The target was an HMA (heavy-metal-associated) domain, a small fold of helices lying against a β-sheet. Its site took in the N-terminal strand, neighbouring strands, part of a helix and the C-terminal tail. The binder was an antibody Fv, numbered here sequentially along each chain.

Target sequence: MSIKANYIVTGMTCGHCEASVKEEVGEVAGVTAVEVDRANDAMTVISDESVDPAAVIAAVEEAGYEARPAGA

Starting design: VH: QVQLVQSGAEVKKPGASVKVSCRASGYDFTYHSVSWVRQAPGQGLEWMGWINAAVDMADYSQKLQGRVTMTTDTSTNTVYMELRTLQSDDTAVYYCARGFGVWQREDDDTYFDVWGQGTTVTVSS VL: DVVMTQSPLSLPVTLGQPASISCRSSQSLEHKLFDTQLNWFQQGPGQSPRRLIYKVSNRDSGVPDRFSGSGSGTDFTLKISRVEAEDVGVYYCMQATVRGPTFGGGTKVEIK

All structures and binding effects described here were computed, not measured. Each trial altered the best design up to that point, called the parent, and was compared with it.

## Trial 1: positions in both chains

Were the binder to take on heavy-chain W50G and V55T with light-chain F34Y, the predicted result would be a large loss of binding. In the parent, W50 had touched target A72, V55 had covered target P53, I57 and P69, and F34 had met target N6, I8, A42 and A70. The variant could not be placed reliably on the target, so contacts could not explain the loss or single out a replacement. The parent was kept.

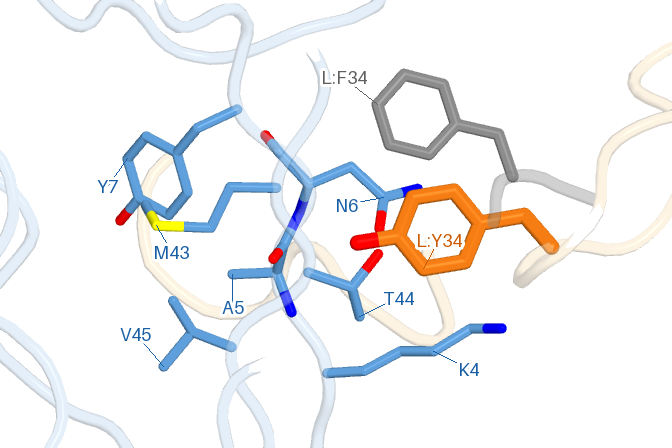
Light-chain F34Y, laid onto the parent's pose near target N6, Y7 and T44, with the old side chain gray, the new one orange and the target blue. Throughout, dashed lines are the polar contacts of just the one model drawn; the text counts only contacts that most of the models share.

## Trial 2: a leucine in CDR-L1

Light-chain L33F gave a looser predicted binder than the parent and was dropped. Leucine had spanned target E35, V36, D37, A42 and M43, whereas phenylalanine reached only E35 and V36. Its light-chain neighbours K32 and F34 also lost contacts, despite gains in the heavy chain. The rigid ring probably fitted this sheet surface less well than a branched aliphatic side chain.

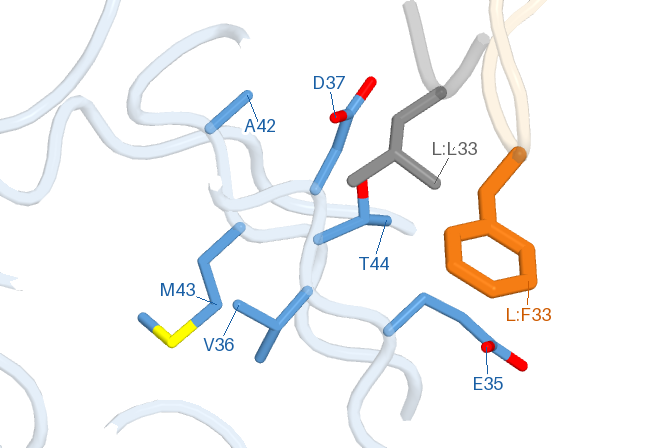
Light-chain L33F beside target E35, V36, D37, A42 and M43.

## Trial 3: a tryptophan in CDR-H3

The heavy-chain W103R variant was predicted to lower affinity and was set aside. Tryptophan had lain against target I3, A5, S50 and V51; arginine retained only S50. A long, positively charged side chain seemed poorly suited to this partly nonpolar patch.

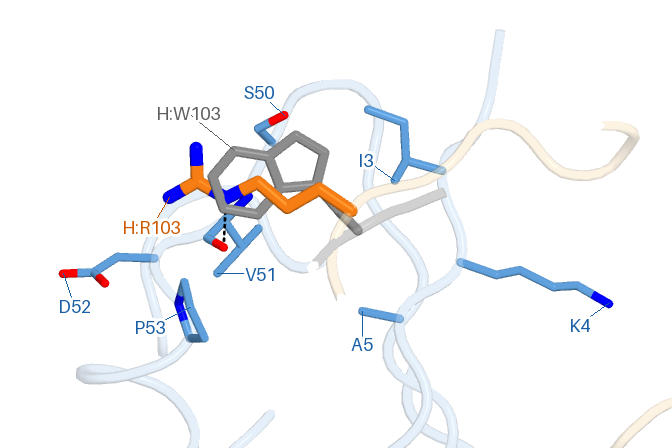
Heavy-chain W103R near target I3, A5, S50 and V51.

## Trial 4: along the first strand

With heavy-chain Q104Y introduced, predicted affinity held about steady, and the parent stayed. Both residues made a backbone-to-backbone hydrogen bond with target K4. Tyrosine added contact with target K4 and N6 and a hydrogen bond to N6, while heavy-chain F100 lost target G71. The shared backbone pairing may have mattered more than the side chain.

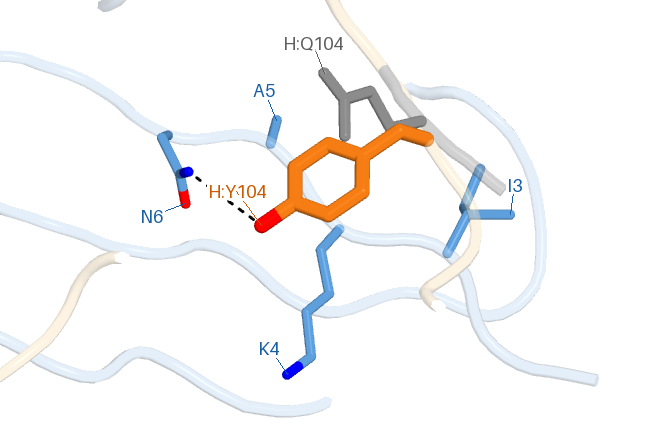
Heavy-chain Q104Y alongside target K4 and N6.

## Trial 5: a pair in CDR-H3

The variant with heavy-chain W103Q and R105H outperformed the parent in predicted binding and became the new parent. Glutamine preserved tryptophan's contact with target I3 and A5 and added hydrogen bonds to target S50 and the V51 backbone. Histidine settled against target M1 and I3, where arginine had only grazed S2 and I3. Heavy-chain E106 also gained a backbone pairing with target S2. Glutamine's neutral amide plausibly suited the patch's polar rim, although the two replacements' effects could not be separated.

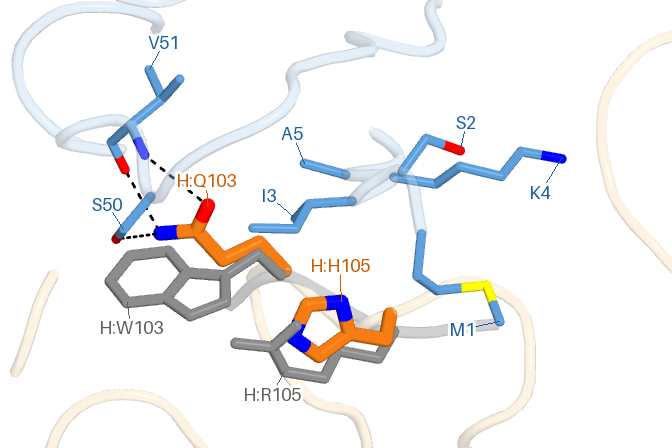
Heavy-chain W103Q and R105H among target M1, I3, A5, S50 and V51.

## Trial 6: between prolines

Modelling suggested that, upon heavy-chain V102Y, the binder lost affinity, so the parent remained. Valine had bridged target P53 and P69, but tyrosine touched only P53. Heavy-chain Y31, F100 and Q103 each gave up a contact, suggesting that the larger ring disturbed the surrounding fit.

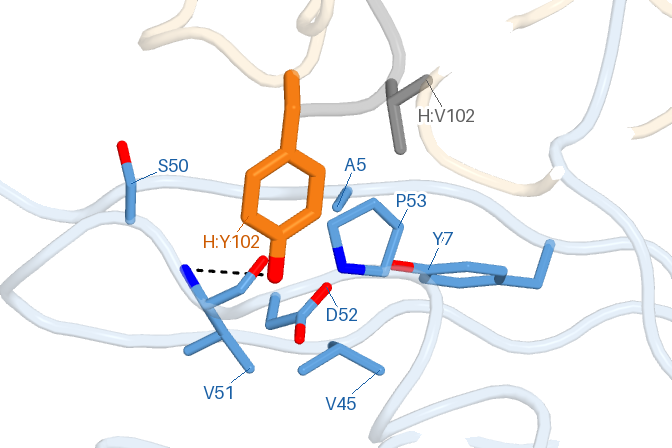
Heavy-chain V102Y near target A5, V51 and P53.

## Trial 7: CDR-H3 and CDR-L1

Were the binder to carry heavy-chain Y111G and light-chain L33I, little change in binding would be expected. Glycine gave up tyrosine's contact with target G71 and A72 and its hydrogen bond to the A72 backbone. Isoleucine reproduced leucine's footprint on the sheet, as phenylalanine had not. Tyrosine's hold on the tail thus appeared dispensable, and neither replacement was adopted.

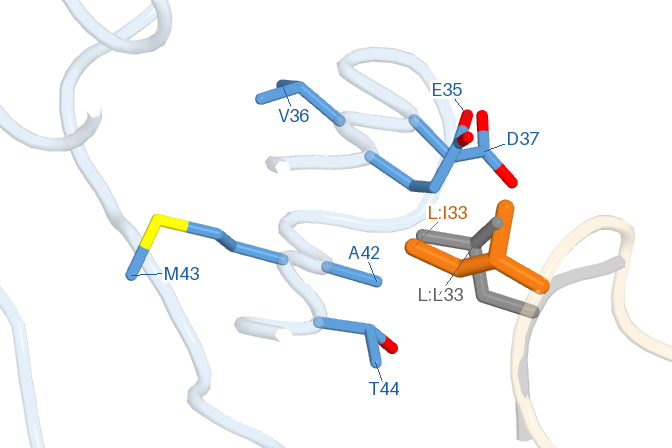
Light-chain L33I beside target E35, V36, D37, A42 and M43.

## Trial 8: near the target's termini

Heavy-chain S35Y with E106S made a looser predicted binder than the parent, which was retained. Serine 35 had only brushed target A72, whereas tyrosine hydrogen-bonded to the target's G71 backbone. At position 106, serine lost glutamate's hydrogen bonds with target S2 and its contact with target K4. Heavy-chain Q103 also lost its bond to target S50. Either the added bulk or the looser grip on the N-terminus could have been responsible.

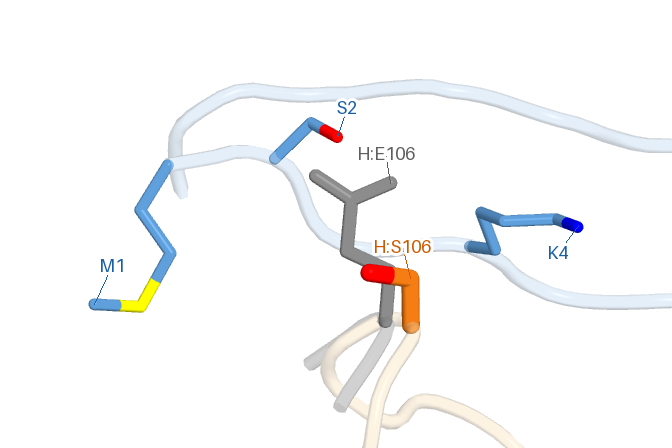
Heavy-chain E106S near target M1, S2 and K4.

## Trial 9: an asparagine in CDR-H2

Heavy-chain N52L was predicted to enhance affinity and was carried forward. Asparagine had made no lasting contact, while leucine rested against target P69. Covering the nonpolar proline ring with a hydrophobic side chain was the likely benefit. The gain came even though heavy-chain Q103 lost its bond to target S50 and E106 lost its pairing with target S2, so those bonds were apparently not essential.

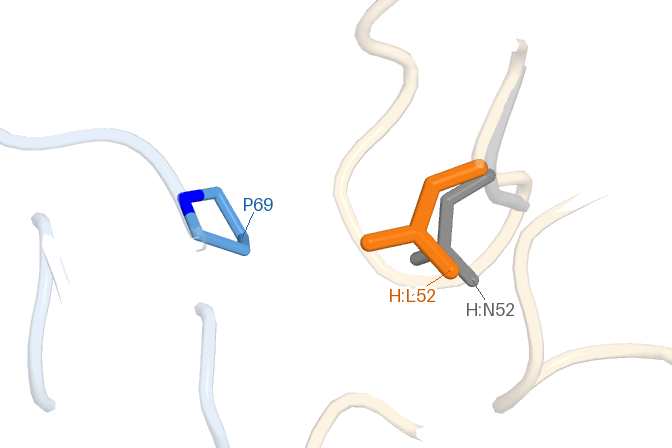
Heavy-chain N52L next to target P69.

## Trial 10: around the tail

With heavy-chain F100Q and light-chain T97K introduced, computed affinity scarcely moved, and the parent stood. Phenylalanine had lain along target P69, A70 and G71, and threonine had skimmed target A72; neither new residue stayed in touch with the target. New contacts from heavy-chain W50 to target A72 and from E106 to target S2 may have compensated.

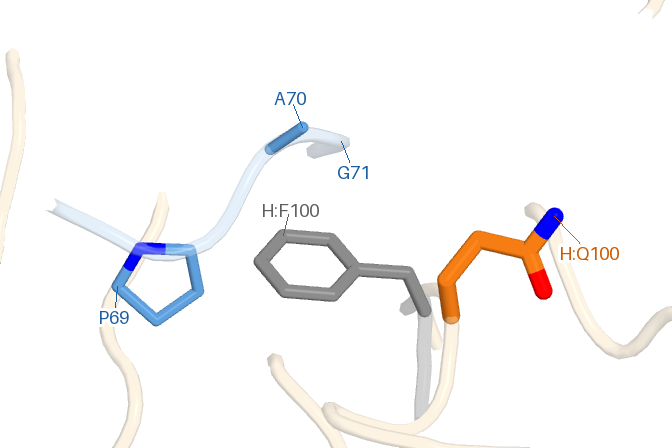
Heavy-chain F100Q near target P69, A70 and G71.

## Trial 11: charges in both chains

The variant with heavy-chain Q103E and light-chain H31D and R99Y roughly paralleled the parent in predicted binding and was not kept. Glutamate preserved the hydrogen bond to the target's V51 backbone and added one to S50, but lost contact with A5. Aspartate, replacing a histidine that had grazed target N40 and A42, sat near the like-charged target D37. Tyrosine brushed target R68, where arginine had made no stable contact. Small gains and penalties may have cancelled.

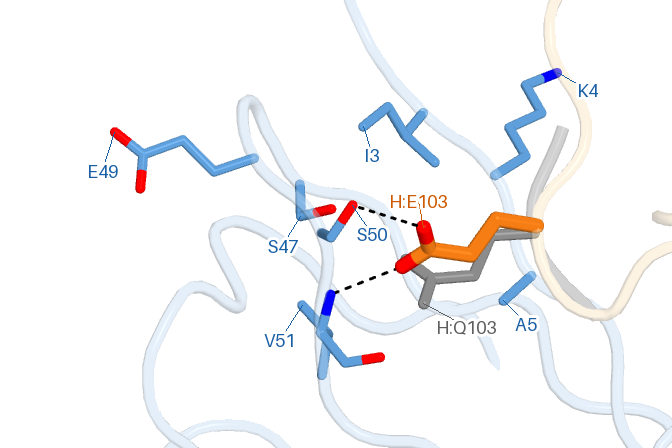
Heavy-chain Q103E near target I3, S50 and V51.

## Trial 12: a histidine in CDR-H3

Modelling suggested that the binder retained its affinity upon heavy-chain H105I, leaving the parent in place. Histidine had rested on target I3, while isoleucine only skimmed S2 and I3. This hinted that histidine's own contact contributed little.

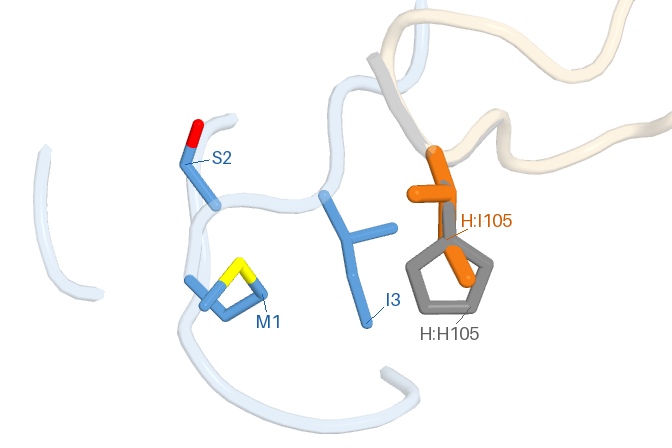
Heavy-chain H105I beside target M1, S2 and I3.

## Trial 13: CDR-H2 and CDR-H3

Were the binder given heavy-chain V55P and F100D, binding would be expected to weaken, so both were discarded. Proline kept valine's contact with target I57 and P69 but lost P53, and nearby heavy-chain M57 slipped off I57. Aspartate abandoned phenylalanine's contacts with the tail. Since glutamine had been tolerated at position 100, suspicion fell on the proline or the new negative charge, though neither was tested alone.

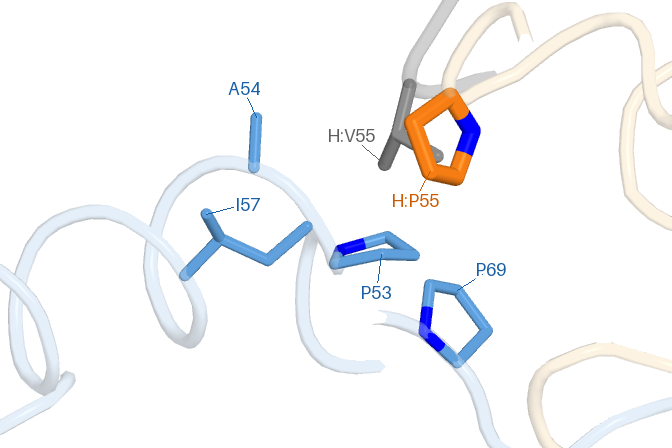
Heavy-chain V55P near target P53, A54, I57 and P69.

## Trial 14: back to the first strand

Heavy-chain Q104Y with E106Q gave about as tight a predicted binder as the parent, which stayed. Tyrosine again kept the backbone pairing with target K4 and added a hydrogen bond to target N6. At position 106, glutamine merely brushed target S2, as glutamate had in this parent. As in trial 4, the extra hydrogen bond brought no evident advantage.

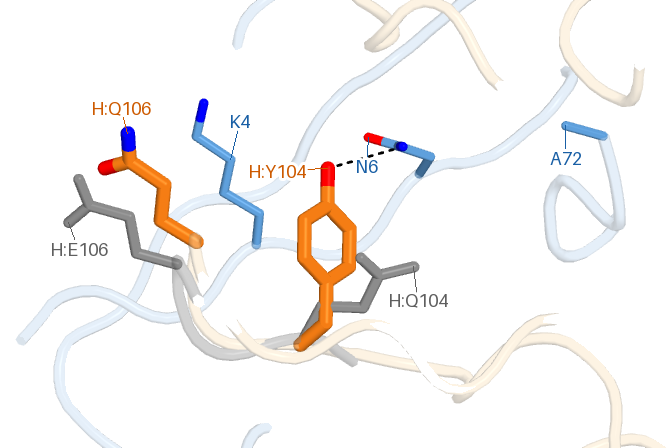
Heavy-chain Q104Y and E106Q with target K4 and N6.

## Trial 15: aromatic and loop positions

Heavy-chain Y111N with light-chain F34W and G100P was predicted to enhance affinity, and all three entered the new parent. Tryptophan kept phenylalanine's contacts with target N6, A42, A70 and A72, exchanged I8 for Y7, and hydrogen-bonded to N6 and T44. Asparagine only grazed target G71, which tyrosine had contacted, and neither residue at light-chain position 100 engaged the target. Heavy-chain V55 gained target A54 and E106 paired with target S2 again, while Q103 lost some packing. The indole, offering a broad ring and a hydrogen-bond donor, was a plausible contributor, but its effect was not isolated.

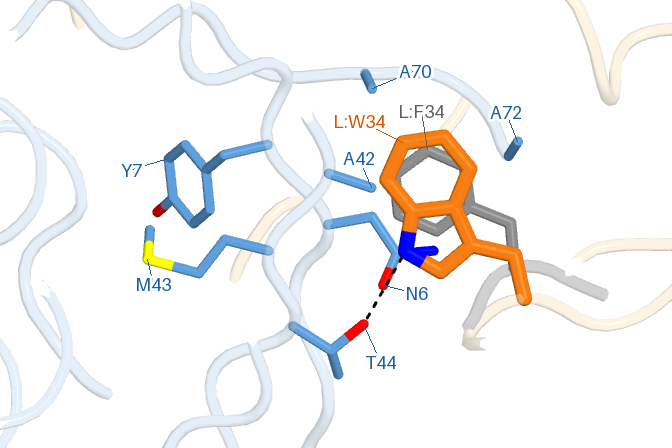
Light-chain F34W among target N6, Y7, A42, T44, A70 and A72.

## Trial 16: helix and sheet

With heavy-chain V55A and light-chain W34Y introduced, predicted affinity fell sharply, and the parent was kept. Valine had covered target P53, A54, I57 and P69; alanine scarcely reached I57 and P69. Tyrosine hydrogen-bonded to the target's Y7 backbone but lost tryptophan's bonds to N6 and T44 and its contact with A72. As in trial 1, replacing V55 coincided with tyrosine at light-chain position 34, so their costs could not be disentangled.

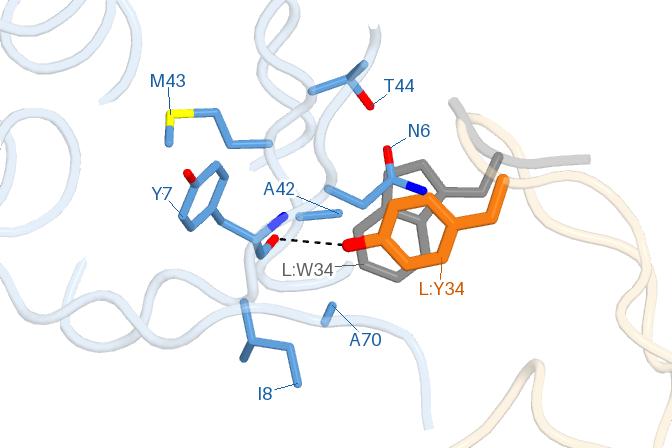
Light-chain W34Y near target N6, Y7, A42, T44 and A70.

## Trial 17: tail and sheet

The variant with heavy-chain F100A and light-chain L33I and A96S roughly matched the parent in predicted binding and was not adopted. Alanine gave up phenylalanine's packing along the tail, only brushing target G71, while isoleucine again reproduced leucine's contacts. Serine turned a glancing contact into a hydrogen bond to the target's A72 backbone, and heavy-chain S33 and W50 also bonded to the tail's backbone. The tail seemed to accept several arrangements.

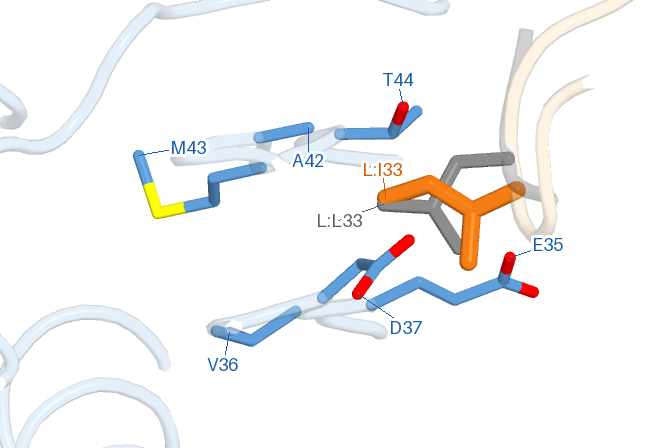
Light-chain L33I beside target E35, V36, D37, A42 and M43.

## What the predictions favored

The best design came from trial 15 and carried heavy-chain N52L, W103Q, R105H and Y111N with light-chain F34W and G100P. Its predicted binding was far better than the starting design's, and its interface was modelled with confidence.

Final design: VH: QVQLVQSGAEVKKPGASVKVSCRASGYDFTYHSVSWVRQAPGQGLEWMGWILAAVDMADYSQKLQGRVTMTTDTSTNTVYMELRTLQSDDTAVYYCARGFGVQQHEDDDTNFDVWGQGTTVTVSS VL: DVVMTQSPLSLPVTLGQPASISCRSSQSLEHKLWDTQLNWFQQGPGQSPRRLIYKVSNRDSGVPDRFSGSGSGTDFTLKISRVEAEDVGVYYCMQATVRPPTFGGGTKVEIK

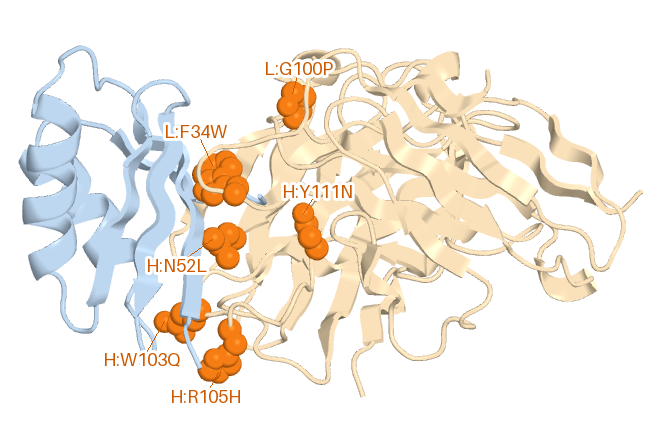
The whole final complex, with the target pale blue, the binder pale orange and the side chains that differ from the start as orange spheres.

Around target P53, I57 and P69, the predictions favored aliphatic side chains: heavy-chain L52, V55 and V102. Leucine 52 was the only improvement isolated to a single replacement. Tyrosine at 102 was disfavored, as was every variant that replaced V55, though always alongside other changes.

Along the target's first strand, they favored backbone pairing from CDR-H3, with latitude in the side chains at heavy-chain 104 and 105. At heavy-chain 103, the favored designs had glutamine bonding to the target's V51 backbone; glutamate was tolerated in combination, while arginine was best avoided.

On the sheet, they favored leucine or isoleucine over phenylalanine at light-chain 33. The best design had tryptophan at light-chain 34, bonding to target N6 and T44, and both variants with tyrosine there fared much worse, subject to the V55 caveat. The target's tail appeared less demanding, since heavy-chain F100 and Y111 could each be given up in combinations with little predicted cost.